Designing a minibinder against ribonuclease VapC

The site on this VapC ribonuclease from Actinomycetota mixes two kinds of chemistry. Its helices present hydrophobic side chains and small alanines, while glutamates and exposed loop backbone lie among and around them. A binder has to cover the nonpolar surface without leaving the polar groups buried and unpaired.

Target sequence: MAQAPQGRREMSDAVPVFVIDSSVAYKWFSSREESRVSEALELLAGHAAGELLLAAPAHMPAEVVNGLRYSRIDAAAVHTAIEGLSEAEIVTVPLDTELLSSALDLALAYDLTMHDALFPALAVRLGCELVTADRAQARVSQCPVRLLA

Starting binder, a helical design of 89 residues: DDSEELEELLEEVLSELEELDEKFDETGEVSASDYLDVFSRFISIVDEMDDDQYNEVDADLMQKAILKYLKRNKKARKKKKKKKKKKKK

Backbone model:
Amino acid sequence: MAQAPQGRREMSDAVPVFVIDSSVAYKWFSSREESRVSEALELLAGHAAGELLLAAPAHMPAEVVNGLRYSRIDAAAVHTAIEGLSEAEIVTVPLDTELLSSALDLALAYDLTMHDALFPALAVRLGCELVTADRAQARVSQCPVRLLA
Amino acid sequence: DDSEELEELLEEVLSELEELDEKFDETGEVSASDYLDVFSRFISIVDEMDDDQYNEVDADLMQKAILKYLKRNKKARKKKKKKKKKKKK
């Protein structure tokens, strides 16, 4: 019953799906002290072009904005980033009971906060790779993880 | 000044996106891949920045380039989907 984290397709009708966490989306709009920004931008470009699909739990945009709030960019730039997040049309997934339950199991197993555990929990649900800059999330073994750090 | 050169390159990206948008509005003959080509050069500019350049670049300019791409690419993709539906009929 287990599906490969990134399923193979006989024809290229479907695009690969990745779950991203807030640390990856943060790299799109930060202009300070971030590494591997071009790699994060390639994911955004691929998604916008329809060559891949990016998904995240619905709390991701609020976490990105909170991170930008505490950065040194001004409020106008943060507002532009909020508009950019909306225009990116990342597939945001509601925090339903099943996702909360599976996130709790991962949070307990890996000593993660619930907010951090929701990202691998969604990746497990979707059977796809998680892309994150958070080394703690990268310890989760129930899904493939690409670390952008 | 390397910092001024990078900002000029980023402003060229913004200008090219605007030119594509004008062509899109006038003719409709601009594709998502045309926008992606310009944005790929933006990504290359970012990839070539060292830490000092990245930390000193105008954040507003960076974010405007990203926002312009997303908006323009979205318009081009919507038009492509409409053409695809008509051809299938």

All structures and binding effects here are predicted by computer rather than measured. Each round edits the best design so far, called the incumbent. Edited residues belong to the binder, and the residues they touch belong to the target.

Round 1 makes F39R, I43T and I66D. On binder helix 2, Phe39 rests on Ala45 and Ile43 on Ser38, Leu41 and Glu42, while Ile66 on helix 4 also meets Leu41. Predicted binding is about on a par with the incumbent, which stays. The pose shifts: Arg39 hydrogen bonds to the Trp28 backbone and lies against Leu41, while Thr43 and Asp66 hardly reach the target. New contacts may offset the lost packing.

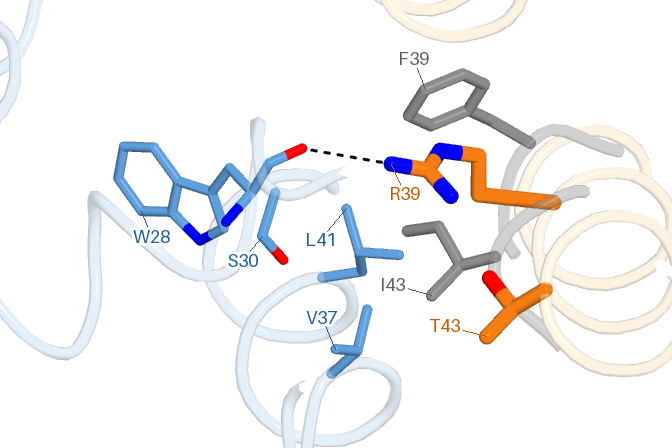
I43T and F39R near target Trp28, Val37 and Leu41, with the old binder laid onto the new pose, old side chains gray, new ones orange and target residues blue. In every panel, a dashed line is a polar contact in that particular model; the description keeps to bonds found in a majority of the models.

Round 2 combines L36M, F39A and L67Q. Leu36 only skims Ala45, Ala49 and Glu51, Phe39 covers Ala45, and Leu67 on helix 4 lies against Thr80, Glu83 and Glu87. Predicted affinity stands far below the incumbent's. No reliable pose emerges, perhaps because both helices give up nonpolar surface at once.

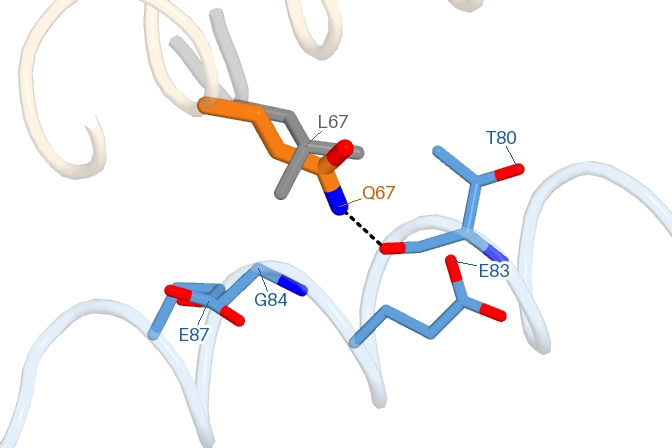
L67Q with target Thr80, Glu83, Gly84 and Glu87.

Round 3 tries I66V, K68L and R77M along helix 4. Ile66 touches Leu41, Lys68 has no lasting partner, and Arg77 hydrogen bonds to the Ala48 backbone. By the model's reckoning, the variant binds about as well as the incumbent, which is retained. Val66 and Met77 make only glancing contact and Leu68 none that lasts, so the original contacts seem dispensable here.

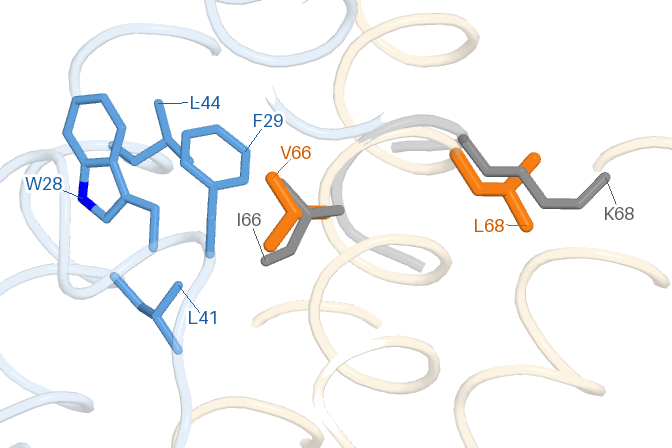
I66V and K68L with target Trp28, Phe29, Leu41 and Leu44.

Round 4 pairs Y69K with K74F. Tyr69 sits on Ala48, and Lys74 forms salt bridges with Glu87 and Glu89. Together the edits are predicted to impair binding severely. The model cannot place the binder with confidence. Putting a charge by an alanine and a ring by glutamates plausibly mismatches both spots.

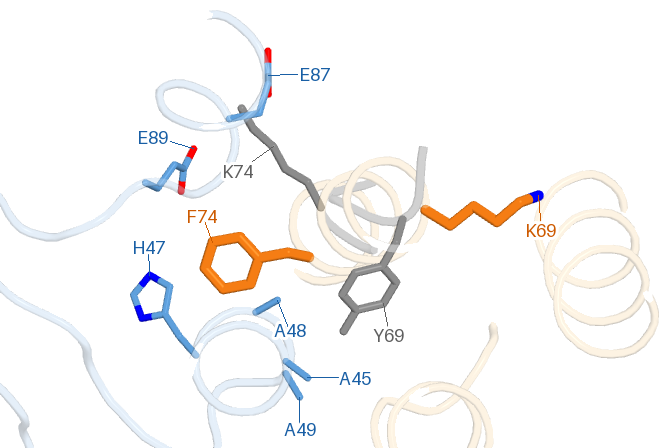
K74F and Y69K with target Ala45, Ala48, Glu87 and Glu89.

Round 5 brings V46A, Y54L and L70H. Val46 contacts Val37 and Leu41, and Leu70 nestles among Leu44, Gly84, Glu87 and Ala88. Tyr54, on helix 3, hydrogen bonds to the backbone of Ser30 and Ser31 and lies along that loop. The modeled complex suggests much looser binding than the incumbent's. The pose is unresolved, possibly from weakening two hydrophobic patches together.

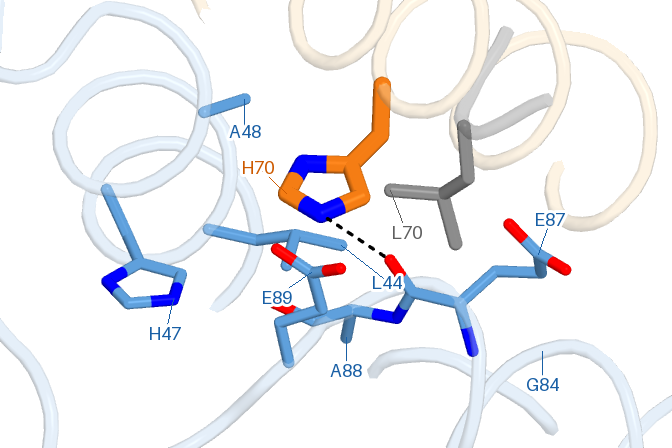
L70H with target Leu44, Gly84, Glu87 and Ala88.

Round 6 makes F39S and N55Q. Phe39 covers Ala45, while Asn55 hydrogen bonds to Arg32 through its own backbone and to the backbone of Glu33. The predicted outcome for binding is a steep decline. With no dependable pose, either the lost ring or the longer amide could be responsible.

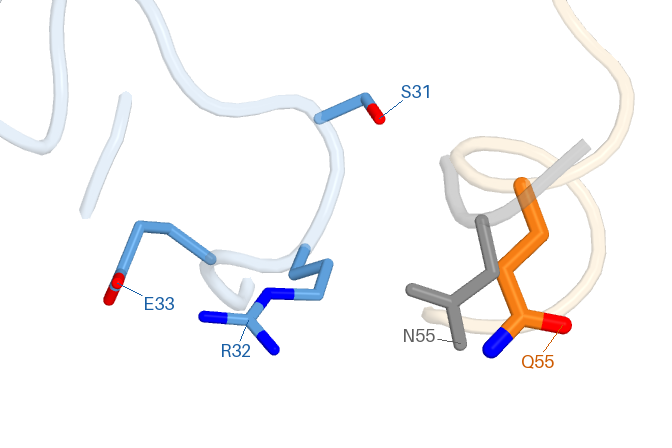
N55Q with target Ser31, Arg32 and Glu33.

Round 7 combines L36R and Y54L. Leu36 skims Ala45, Ala49 and Glu51, and Tyr54 lies along the Ser30 to Glu34 loop and against Val37. The predicted result is a gain in binding over the incumbent, and both edits are carried forward. Arg36 forms salt bridges with Glu42 and Glu51 and lies across Ala45 and Ala49, while Leu54 keeps only Ser31, by packing and a backbone hydrogen bond. Arginine's nonpolar stem and charged tip suit alanines flanked by acids, a likely source of the gain, though neither edit is tested alone.

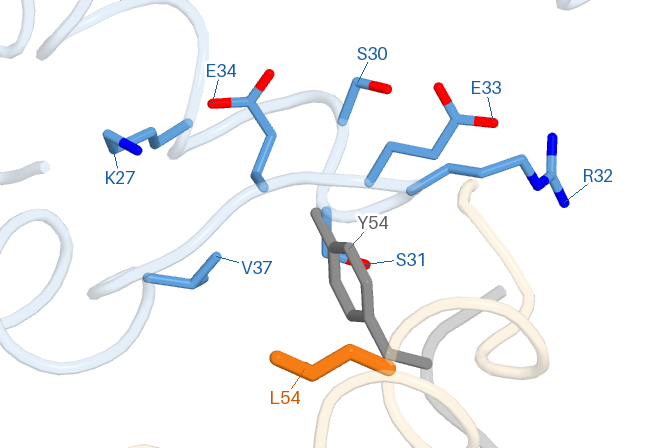
Y54L with the target loop from Ser30 to Glu34, and Val37.

Round 8 tries I66Y, N73W and K74R. Ile66 now meets Trp28 and Leu41, Asn73 brushes Ala48 and Ala49, and Lys74 pairs with Glu87 and Glu89. Modeled affinity falls far below the incumbent's. Yet Tyr66 reaches Phe29, Leu44 and Gly84, Trp73 covers both alanines, and Arg74 keeps the salt bridges. Binder Arg36 leaves Ala49, but the contacts do not explain so large a loss.

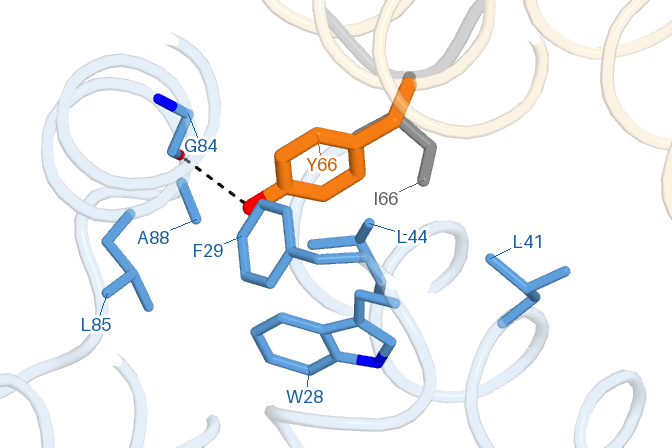
I66Y with target Trp28, Phe29, Leu44 and Gly84.

Round 9 makes V46T, I66Y and N73L. Val46 touches Val37, Ser38 and Leu41, Ile66 meets Trp28 and Leu41, and Asn73 brushes Ala48 and Ala49. The model rates this a much weaker binder than the incumbent. No trustworthy pose forms. Tyrosine may crowd position 66, although the hydroxyl at 46 and leucine at 73 are also suspects.

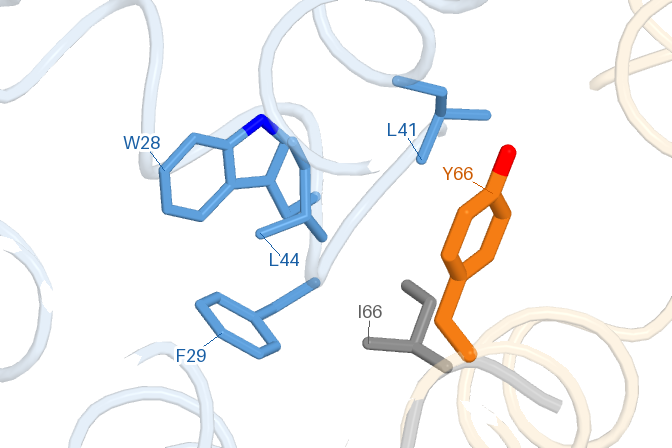
I66Y with target Trp28, Phe29, Leu41 and Leu44.

Round 10 pairs D47A with M62H. Asp47 hydrogen bonds to Ser38, and Met62 on helix 4 grazes Val37 and Leu41. The pair is predicted to impair binding. Ala47 scarcely reaches Ser38, while His62 bonds to the Trp28 backbone and leans on Phe29. One hydrogen bond replaces another, leaving the cause unclear.

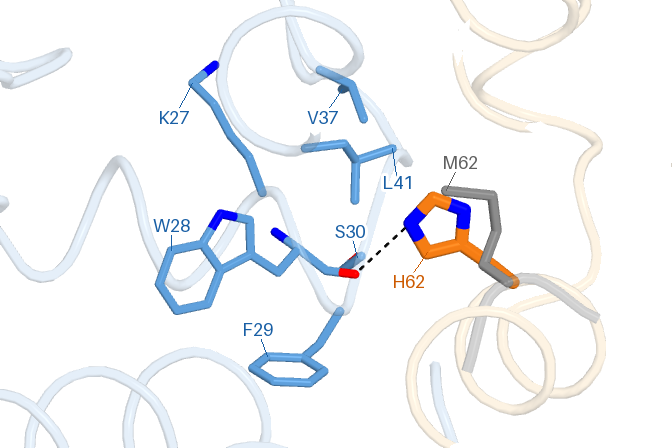
M62H with target Trp28, Phe29, Val37 and Leu41.

Round 11 brings I43Y, Q63T and K71R. Ile43 covers Ser38, Leu41 and Glu42, Gln63 bonds to the Phe29 backbone and touches Ala77, and Lys71 pairs with Glu83. The modeled complex points to far looser binding. Arg71 adds a salt bridge to Glu87, but Tyr43 leaves Ser38, Thr63 lacks the backbone bond, and binder Arg36 loses Glu42. Those losses may outweigh the addition.

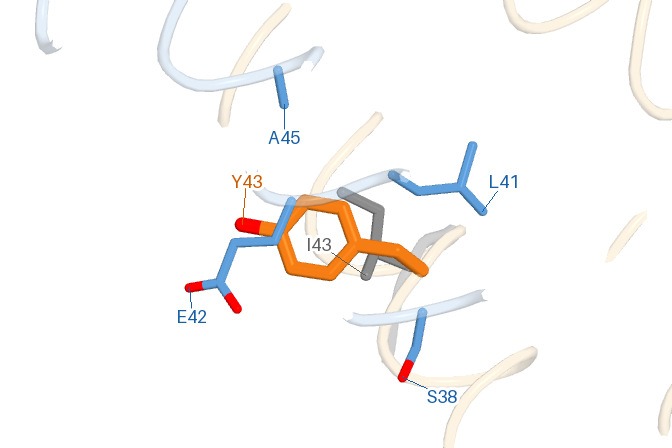
I43Y with target Ser38, Leu41, Glu42 and Ala45.

Round 12 makes Q63F, L70T and N73F. Gln63 bonds to the Phe29 backbone, Leu70 spans Leu44, Gly84, Glu87 and Ala88, and Asn73 brushes Ala48 and Ala49. The computed outcome for binding is a decline. Both new rings pack broadly, but Phe63 cannot make the hydrogen bond and Thr70 no longer reaches Leu44 or Gly84, which may cost more than the rings provide.

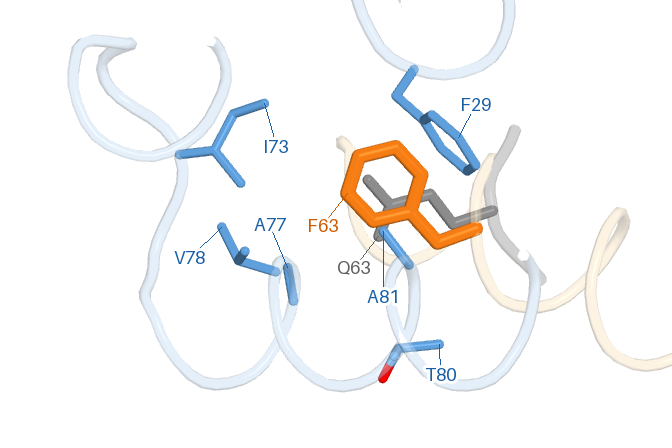
Q63F with target Phe29, Ile73, Ala77, Thr80 and Ala81.

Round 13 combines R36L and Y69R. Arg36 pairs with Glu42 and Glu51, and Tyr69 covers Ala45 and Ala48 and bonds to the Ala45 backbone. The prediction is a large loss of binding relative to the incumbent. The pose becomes uncertain. Leu36 is compatible with a pose in the starting design, so the charge at 69 probably contributes alongside the lost salt bridges.

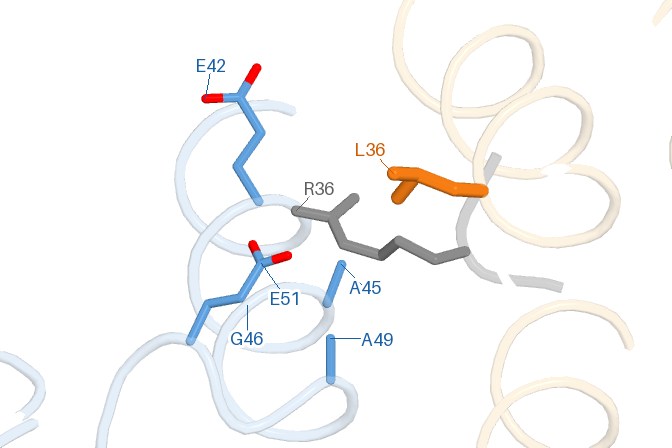
R36L with target Glu42, Ala45, Ala49 and Glu51.

Round 14 tries V46I, D47A and A59I. Val46 touches Val37, Ser38 and Leu41, Asp47 bonds to Ser38, and Ala59 on helix 4 grazes Phe29. Predicted affinity stands above the incumbent's, and all three edits are kept. Ile46 holds the same partners with a larger side chain, Ile59 reaches Ser30, and Ala47 gives up the hydrogen bond. Fuller nonpolar packing is the likely benefit, and D47A, also present in round 10, may simply be tolerated.

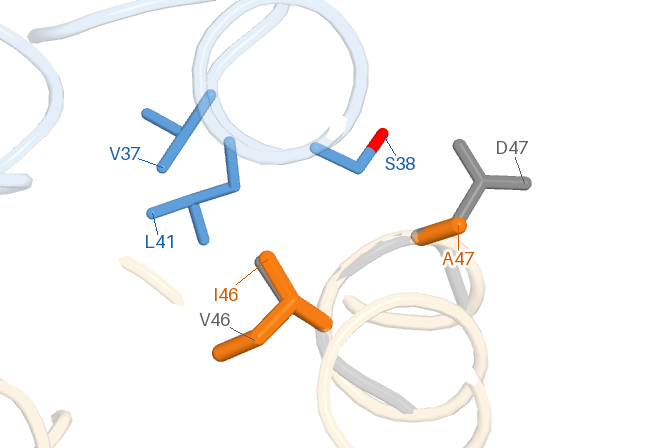
V46I and D47A with target Val37, Ser38 and Leu41.

Round 15 pairs D2T with M62H. Asp2, on helix 1, has no stable target contact, and Met62 now rests on Ser31. By the model's estimate, binding roughly matches the incumbent, which stays. Thr2 remains unengaged, and His62 trades Ser31 for Phe29 and the Trp28 backbone, apparently an even exchange.

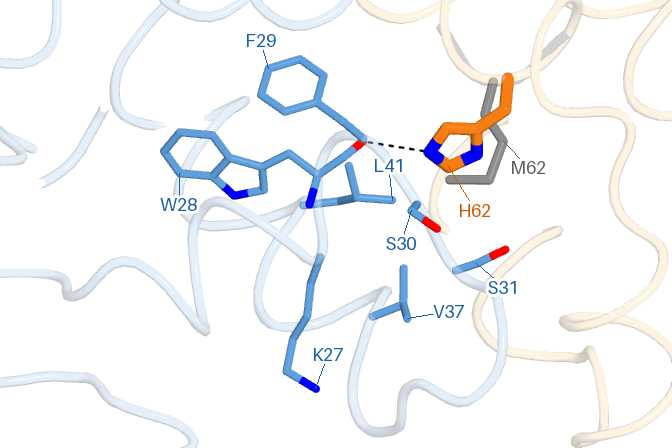
M62H with target Trp28, Phe29 and Ser31.

Round 16 makes M62H and Y69F. Met62 rests on Ser31, and Tyr69 covers Ala45 and Ala48 with a bond to the Ala45 backbone. The edits have little predicted effect on binding and are not kept. His62 again finds Trp28 and Phe29. Phe69 covers both alanines without the bond, suggesting that the ring matters more than the hydroxyl.

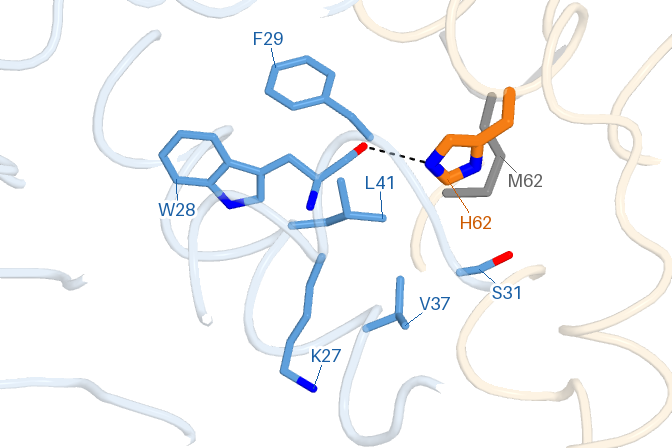
M62H with target Trp28, Phe29, Ser31 and Leu41.

Round 17 combines R36E and I46Q. Arg36 pairs with Glu42 and Glu51, and Ile46 covers Val37, Ser38 and Leu41. The modeled complex suggests greatly loosened binding. Glu36 merely grazes Ala49, Gln46 keeps only Leu41, and binder Tyr69 loses Ala45. Repulsion from the glutamates and a polar group on the hydrophobic patch could both contribute.

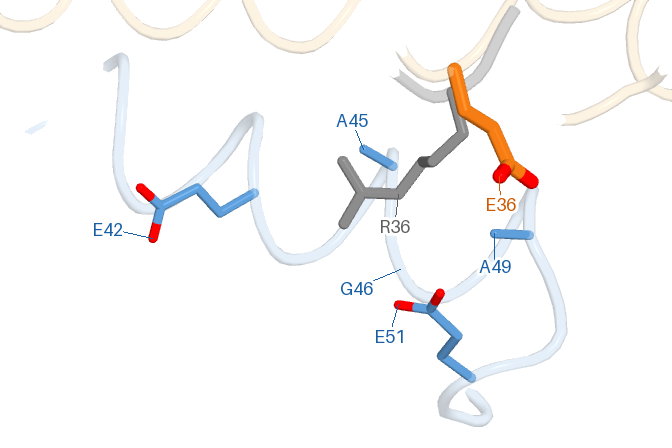
R36E with target Glu42, Ala45, Ala49 and Glu51.

The best design overall is that of round 14, carrying L36R, V46I, D47A, Y54L and A59I. It has a confidently modeled interface and is predicted to bind better than the start.

Final binder: DDSEELEELLEEVLSELEELDEKFDETGEVSASDYRDVFSRFISIIAEMDDDQLNEVDIDLMQKAILKYLKRNKKARKKKKKKKKKKKK

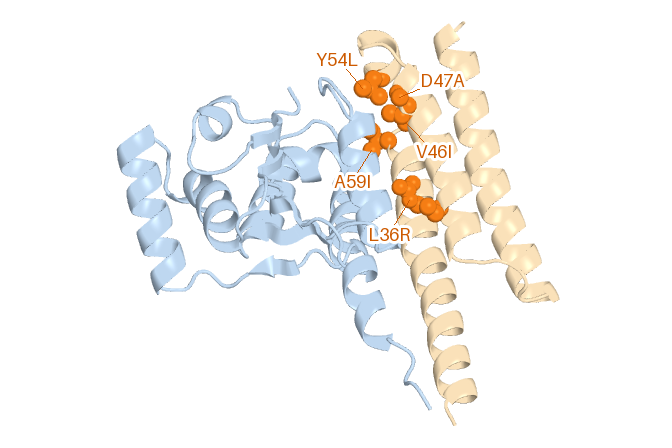
The final complex, with the target pale blue, the binder pale orange and side chains that differ from the start as orange spheres.

Because the edits come in groups, preferences at single positions remain inferences. The predictions favor an interface carried mainly by binder helices 2 and 4, with aliphatic side chains at 43 and 46 over the target's Leu41 patch, leucines at 67 and 70 against the helix bearing Gly84, and aromatic rings at 39 and 69 over Ala45 and Ala48. Around that core, they favor Arg36 facing target Glu42 and Glu51, lysines at 71 and 74 facing Glu83, Glu87 and Glu89, and Gln63 bonding to the target backbone. Leu54 and Ile59 suit the target loop at Ser30 and Ser31, and position 62 accepts methionine or histidine in the best design.

The predictions disfavor an acid at 36, alanine or serine at 39, small or polar residues at 46 and 70, and a positive charge at 69. Tyrosine at 43 or 66 and large hydrophobic residues at 73 appear only in variants predicted to bind more weakly, even where they add contacts.